Designing a nanobody against a putative Se/S carrier protein

The exposed edge of a beta strand poses a particular chemical problem. Its backbone amides and carbonyls can hydrogen bond with water, so a binder has to replace those bonds while fitting the surrounding mix of greasy, polar and charged side chains. Here the strand belonged to a putative Se/S carrier protein-like domain-containing protein from Eubacteriales, and the binder was a nanobody. Every structure and every effect on binding came from a predictive model, and none was measured.

Target sequence: MPYQETFDILSFRSRQHALHFAQILQDQGIPTQVMSTPKEVAVGCGLSLRFSPYMTGRILPLCRQYNTPVIGCYHVARMGANTIITRIPL

Starting nanobody: QVQLVESGGGLVQAGGSLRLSCAASGFDIHLYSVAWFRRAPGKEREFVAAIRRGRRTLFYTDSVKGRFTISRDHAKNTVSLQMNSLRPEDTAVYYCAAGKSSDFAFDEEDYSYWGQGTRVTVSA

A model of the two together, with the target as the first chain:
């Protein structure tokens, strides 16, 4: 069964950093979702921020501005049982 | 005695295609996560693509997404990299690597076995 889900995530070293940055983005009007880090990216604190790929260009500069400790930024594409992960440069 | 051997490199014009193959001897490559890295002249070796052991999870660097496809040949002890829409910046020596310990595919440190490399040259 074809299924297509695409999103970007930002993975964090701690839950506190993930939740704090989520609040910063919400205050800026940038839609994000706190989620469990996908097992395919299985590092860090177990929380990630999920967002539309169209927002990544706004999000990464804010991450640098606030000096938030991040593990990385990834594009996730799911099609049925297959998962394709692309590392996005920070 | 464990060995990885890359093949399929060569000279190709921009826009062309090449298929690289990584053949393992001394172990079953399909029990390992397998990655391709590349080193362009004057640059550090960088991650290209990987396929995780035991899962249908594929990893790509951003610059090759949509152009390169990594796959396993379950009838053979090989992993392949299909490279389409090649560009001059893809010119590099391409290395195959295998490892068991990685949940995270992007770092060289996660791979224990390395091939000698195969040269790919993409002309304008």
């Amino acid at each position: 069964m074809p299924y297509q889900e695409t999103f970007d995530i930002l993975s964090f070293r701690s839950r506190q950093h993930a939740l704090h940055f989520a609040q910063i983005l919400q205050d800026q009007g940038i839609p994000t979702q706190v989620m469990s880090t996908p097992k395919e990216v299985a590092v860090g604190c177990g929380l990630s921020l999920r967002f539309s790929p169209y927002m990544t260009g706004r999000i990464l500069p804010l991450c640098r501005q606030y000096n938030t400790p991040v593990i990385g930024c990834y594009h996730v594409a799911r099609m049925g049982a297959n998962t394709i992960i692309t590392r996005i440069p920070l | 005695q464990v060995q990885l051997v890359e093949s399929g490199g060569g000279l190709v014009q921009a826009g062309g295609s090449l298929r690289l193959s990584c053949a393992a001897s001394g172990f079953d490559i399909h029990l390992y996560s397998v990655a391709w890295f590349r080193r362009a002249p004057g640059k550090e070796r960088e991650f290209v693509a990987a396929i995780r052991r035991g899962r249908r999870t594929l990893f790509y660097t951003d610059s090759v997404k949509g152009r390169f496809t990594i796959s396993r040949d379950h009838a053979k002890n090989t992993v392949s990299l299909q490279m389409n829409s090649l560009r001059p910046e893809d010119t590099a020596v391409y290395y195959c690597a295998a490892g068991k310990s990685s949940d995270f595919a992007f770092d060289e440190e996660d791979y224990s076995y390395w091939g000698q490399g195969t040269r790919v040259t993409v002309s304008a």

Residues are numbered sequentially along each chain, without an antibody numbering scheme. At the start, the nanobody's R56 and L58 in CDR2 and Y60 in the framework paired their backbone with the target strand at T83, I85 and R87. From CDR3, F104 rested against the target's V43 and I71, F106 met its Y74 and R87, and D107 formed a salt bridge with that arginine. This sequence served as the first working design, the standard against which a new design was compared.

Design 1. With R52L in CDR2, the nanobody was predicted to bind worse. The arginine had leaned on the target's E40 and hydrogen bonded to its backbone, a bond that a leucine side chain cannot make. That loss may have mattered, but the variant could not be placed reliably enough to tell. R52 stayed.

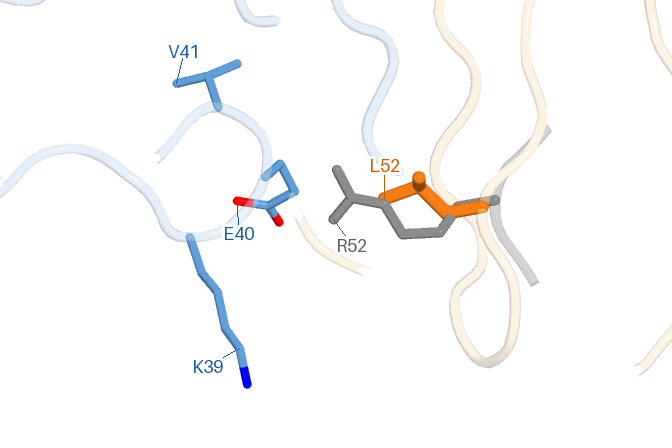
R52L is shown near the target's K39, E40 and V41, with the old side chain in gray, the new one in orange and target residues in blue. Here and below, any dashes link polar atoms that lie close in one sampled model; the text follows the consensus of the predictions, so the two can differ.

Design 2. F106Y in CDR3 was disfavored by the calculation and was dropped. Both rings lay against the target's Y74 and R87, so the added hydroxyl brought no new partner, while the binder's R52 lost its packing against target E40. The hydroxyl may have given up water without a compensating hydrogen bond.

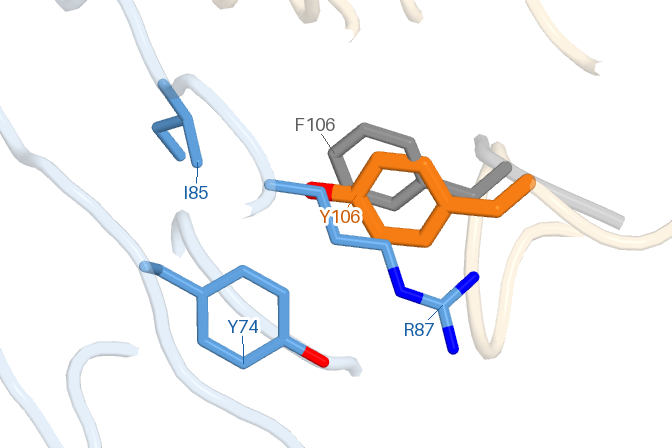
F106Y is shown with the target's Y74, I85 and R87.

Design 3. L58W in CDR2 was expected to enhance affinity. Tryptophan preserved the backbone bonds to the target's T83 and I85 and the contact with I84, and it also reached N82. Its broad ring plausibly covered more of the strand's surface. Elsewhere, binder D62 gained contact with target P89, and binder F104 left target I71. L58W entered the working design.

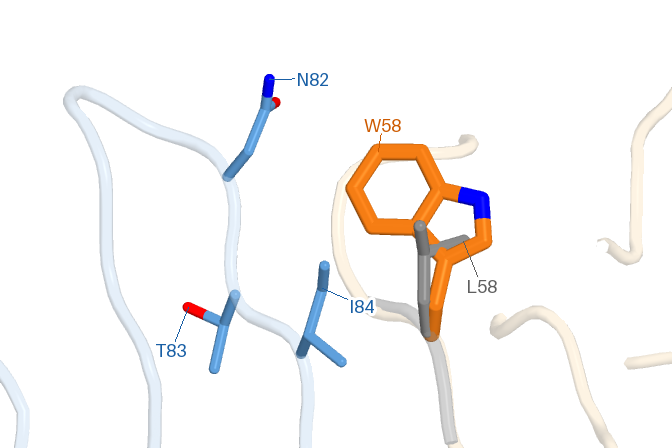
L58W is shown beside the target's N82, T83 and I84.

Design 4. T57V in CDR2 left computed binding about the same. Valine has nearly the shape of threonine, with a methyl in place of the hydroxyl, and it kept the contacts with the target's E40 and T83 while adding I85. The hydroxyl therefore seemed dispensable, but with no clear gain, T57 remained.

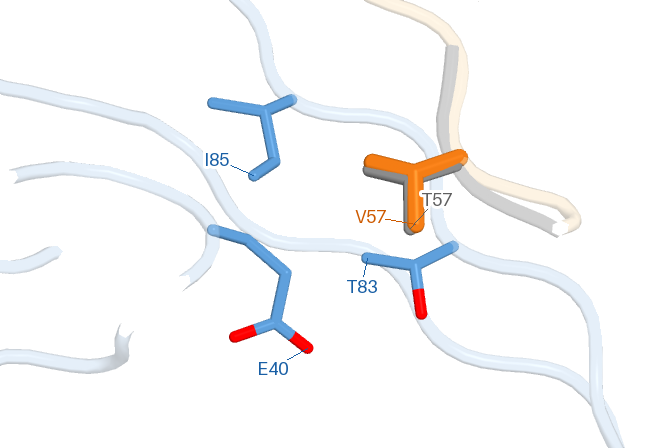
T57V is shown among the target's E40, T83 and I85.

Design 5. F106Y, now made alongside W58, underperformed in silico. In this working design the phenylalanine touched the target's Y74, I85 and R87, and tyrosine lost I85. Together with design 2, this suggested that the spot suited a plain nonpolar ring, and F106 was retained.

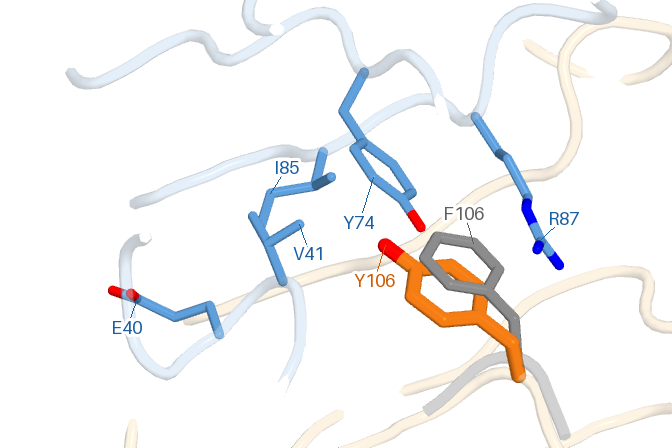
F106Y is shown with the target's E40, V41, Y74, I85 and R87.

Design 6. Computed binding went down with T57Y. Tyrosine still touched the target's E40 and T83, but the binder's R52 lost its hydrogen bond to the E40 backbone. A large ring in place of a compact side chain may have disturbed the fit against that target loop. The edit was discarded.

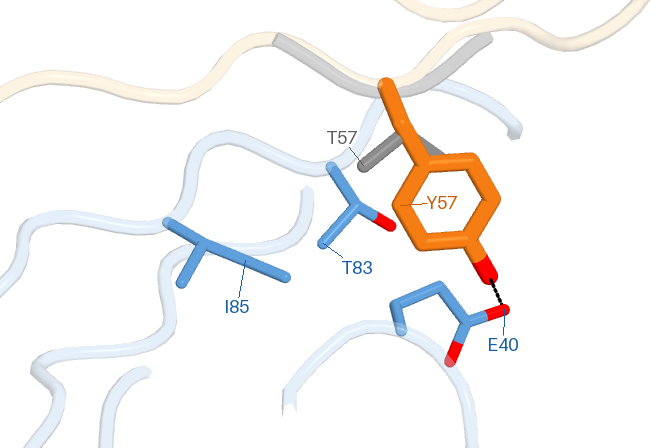
T57Y is shown next to the target's E40, T83 and I85.

Design 7. R56K/D103N/F104L was predicted to bind about as well as the working design and was not adopted. K56 kept the backbone bond to target T83 but lost A81, N103 only grazed target V43, and L104 held the target's V41 and A42 but not Y74. Meanwhile, binder T57 reached target I85 and binder K65 hydrogen bonded to target H75, so gains may have offset losses.

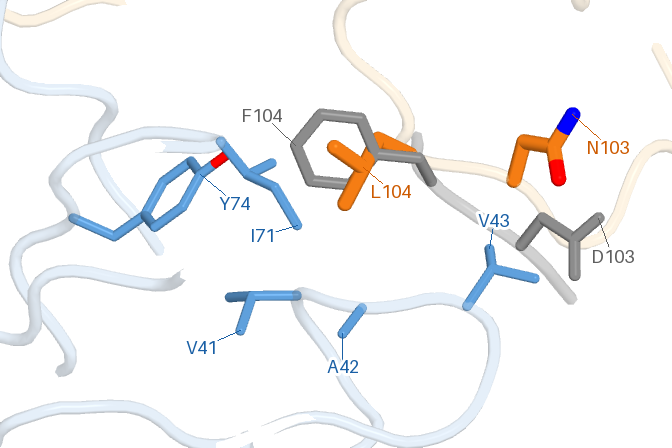
F104L and D103N are shown with the target's V41, A42, V43, I71 and Y74.

Design 8. S112D in CDR3 was favored by the calculation and joined the working design. Neither serine nor aspartate made lasting contact with the target, and the only other change was that binder T57 lost contact with target T83. The contacts did not explain the gain.

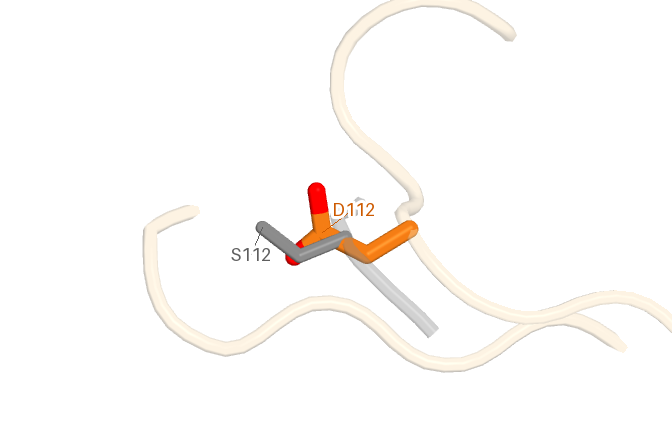
S112D is shown with no target residue close enough to draw.

Design 9. L31D/D103S/D110A outperformed the working design in silico, and all three edits were carried forward. Position 31 in CDR1 and position 110 in CDR3 had no stable partner before or after. D103 had brushed the target's E40, whereas serine stayed clear, and the neighboring F104 gained contact with target R87. Removing an acid near E40 may have eased repulsion, but no edit was tested alone, so none could be credited.

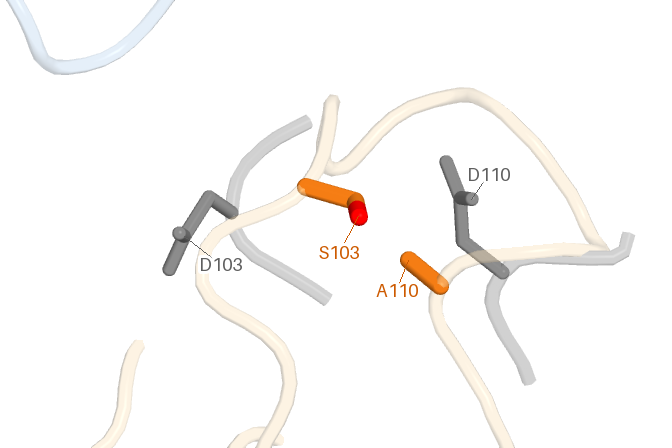
D103S and D110A are shown with no target residue within drawing range.

Design 10. R56W/F59N/F104L was predicted to bind far worse and was rejected. Beforehand, binder R56 had touched target A81, F59 had covered the target's E40 and I85, and F104 had nestled among its V41, V43, I71, Y74 and R87. The variant had no dependable binding pose. Removing two aromatic rings could have stripped away packing, although that effect could not be separated from the added bulk at 56.

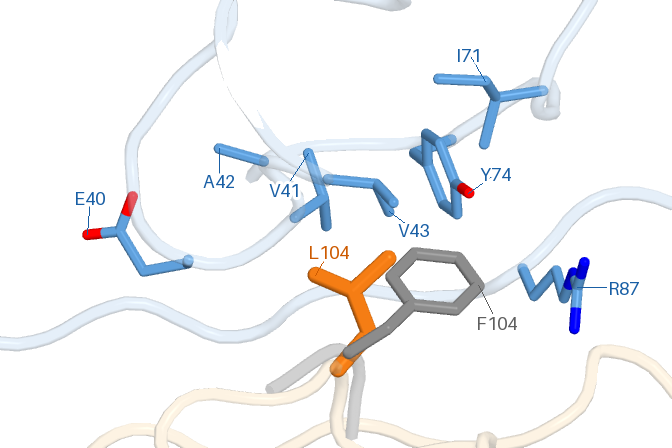
F104L is shown with the variant laid onto the earlier design's pose, near the target's V41, V43, I71, Y74 and R87.

Design 11. S102E in CDR3 made no appreciable difference to predicted binding. Neither side chain engaged the target consistently, so the new charge probably faced solvent. Extra negative charge in CDR3 was apparently no general benefit, despite design 8, and S102 stayed.

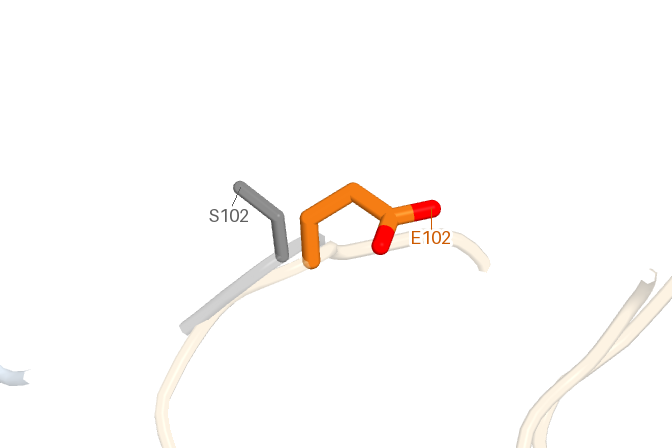
S102E is shown with no target residue near enough to include.

Design 12. Computed binding fell sharply with R52Q/R56F/W58D, which was set aside. The original residues had supplied the hydrogen bond to the target's E40 backbone and packing along its A81, N82 and I84, and the variant could not be positioned with confidence. Aspartate would be a poor match for the greasy I84, and designs 1 and 3 had shown binder positions 52 and 58 to be sensitive, but each edit's share was unknown.

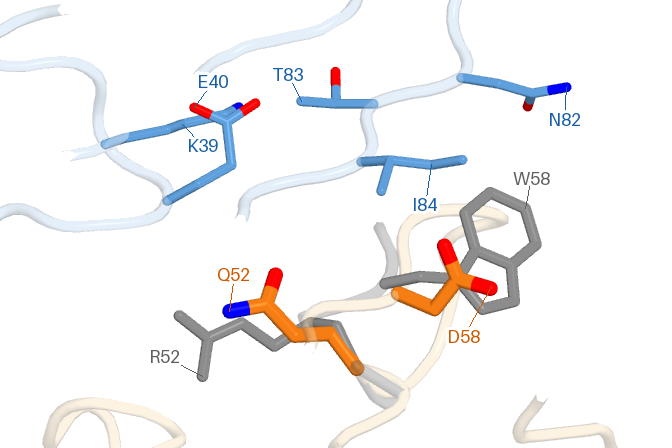
W58D and R52Q are shown with the variant laid onto the earlier design's pose, beside the target's K39, E40, N82, T83 and I84.

Design 13. The calculation neither favored nor disfavored I29V/R56N/F104L, so the working design stood. Binder position 29 remained out of steady contact. N56 kept the backbone bond to target T83 and traded A81 for packing and a hydrogen bond with N82. L104 retained only the target's V41 and V43, and binder R52 lost its bond to target E40. The new interactions with N82 may have compensated.

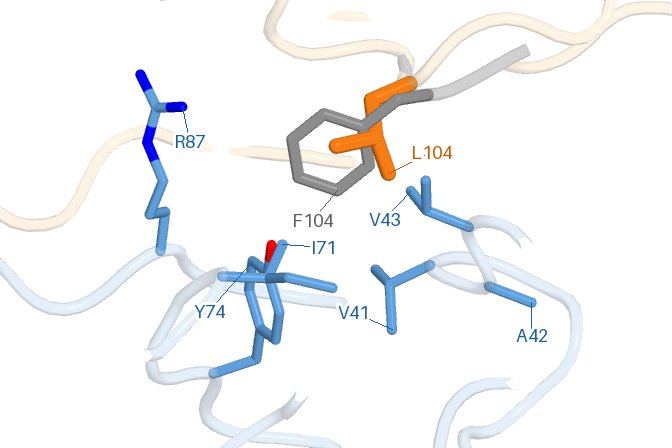
F104L is shown among the target's V41, A42, V43, I71, Y74 and R87.

Design 14. F104V alone was expected to reduce affinity. Valine only skimmed the target's V41, V43 and Y74 and no longer reached I71 or R87, which suggested that it was too short for this largely hydrophobic patch. New contacts from binder R56 to target N82 and binder F106 to target I85 did not make up the difference, and F104 was kept.

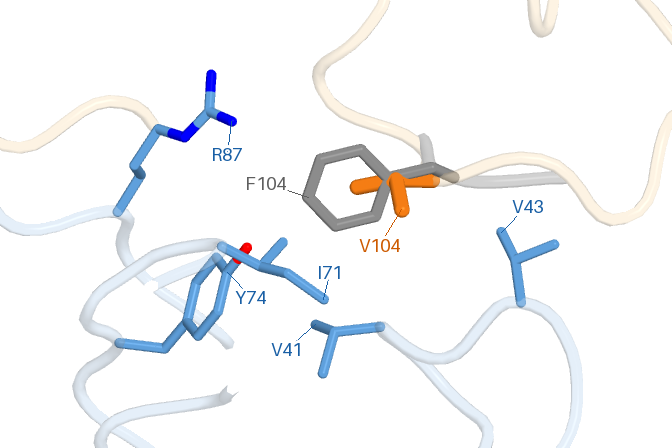
F104V is shown with the target's V41, V43, I71, Y74 and R87.

Design 15. R56S/W58S/F104L underperformed by a wide margin in silico and was abandoned. Both serines kept their backbone bonds to the target strand, but S58 lost the tryptophan's packing on N82 and I84. L104 touched only the target's V41 and Y74, and binder D62 lost a backbone bond to target R87. New contacts from the binder's S56, T57 and S102 did not compensate. Since designs 7 and 13 had tolerated F104L with other edits at 56, W58S was the likeliest cause, though it was not isolated.

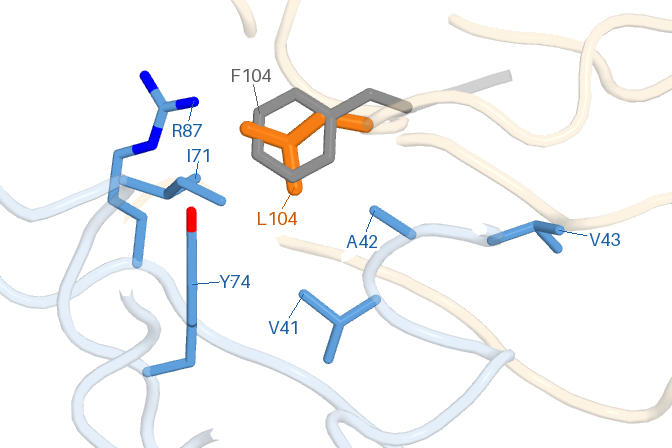
F104L is shown beside the target's V41, A42, V43, I71, Y74 and R87.

Design 16. T57E was strongly disfavored by the calculation and was not kept. Threonine had rested against the target's E40 and T83, whereas glutamate lost that packing and put a negative charge close to E40. The binder's R55 also ended up near the target's K39, pairing positive with positive. Repulsion probably added to the cost of a longer side chain.

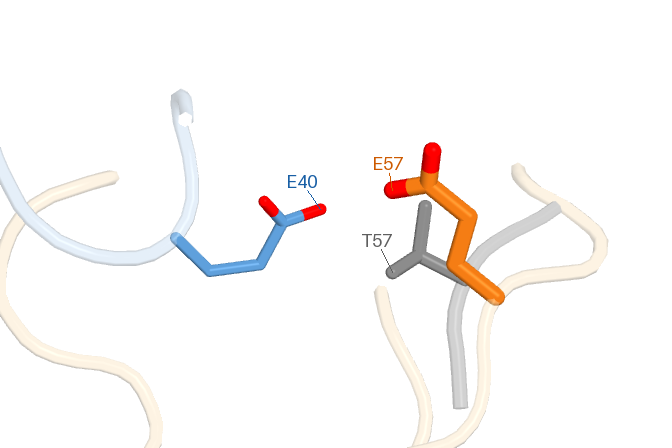
T57E is shown near the target's E40, with the old binder laid onto the new pose.

Design 17. With T57H, the nanobody was predicted to bind much worse, and threonine stayed. Histidine kept the contacts with the target's E40 and T83, and binder F106 gained target I85, so the contacts did not account for the drop. Across valine, tyrosine, glutamate and histidine, the simplest inference was that position 57 suited a small, beta-branched residue, a shape that also favors strand geometry.

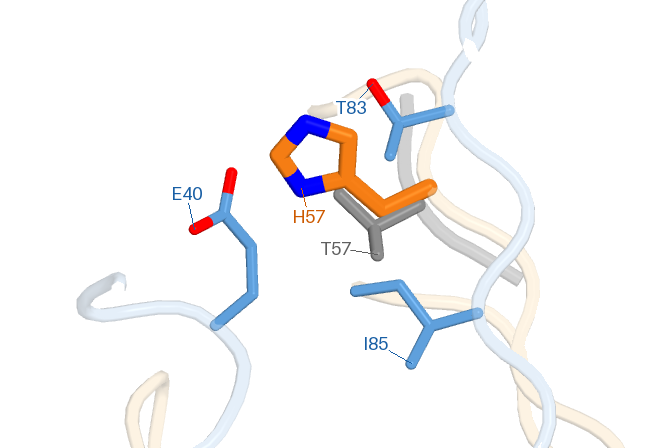
T57H is shown with the target's E40, T83 and I85.

The best overall was design 9, which carried L31D/L58W/D103S/D110A/S112D. It was predicted to bind far better than the starting nanobody, and its interface was modelled with confidence.

Final sequence: QVQLVESGGGLVQAGGSLRLSCAASGFDIHDYSVAWFRRAPGKEREFVAAIRRGRRTWFYTDSVKGRFTISRDHAKNTVSLQMNSLRPEDTAVYYCAAGKSSSFAFDEEAYDYWGQGTRVTVSA

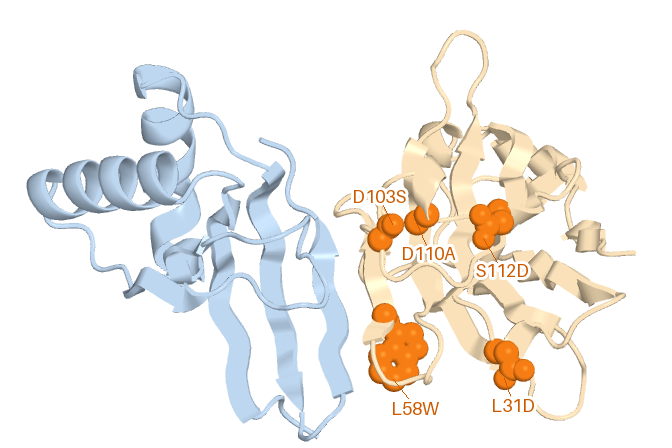
The whole final complex is shown with the target in pale blue, the binder in pale orange and the side chains that differ from the start as orange spheres.

For this target, the predictions favored a binder that paired with the strand from T83 to R87, using the backbone at nanobody positions 56, 58, 60 and 62, and then covered it with side chains. Tryptophan was preferred to leucine at 58, over the target's N82 and I84, while the binder's F59, Y60, D62 and K65 supplied further packing. In CDR3, the calculation favored phenylalanine at 106, against the target's Y74 and R87, and a large hydrophobic residue at 104, where leucine broke even only in company with other edits. Beside the target's E40, it preferred arginine to leucine at binder position 52, and compact threonine or valine at 57.

The predictions argued against rings or negative charge at binder position 57, a hydroxyl on the ring at 106, a short side chain at 104, and combinations that replaced the aromatic residues at 58 or 59 with small polar ones. They also favored S112D and the grouped L31D/D103S/D110A, so positions with little or no target contact deserved attention too.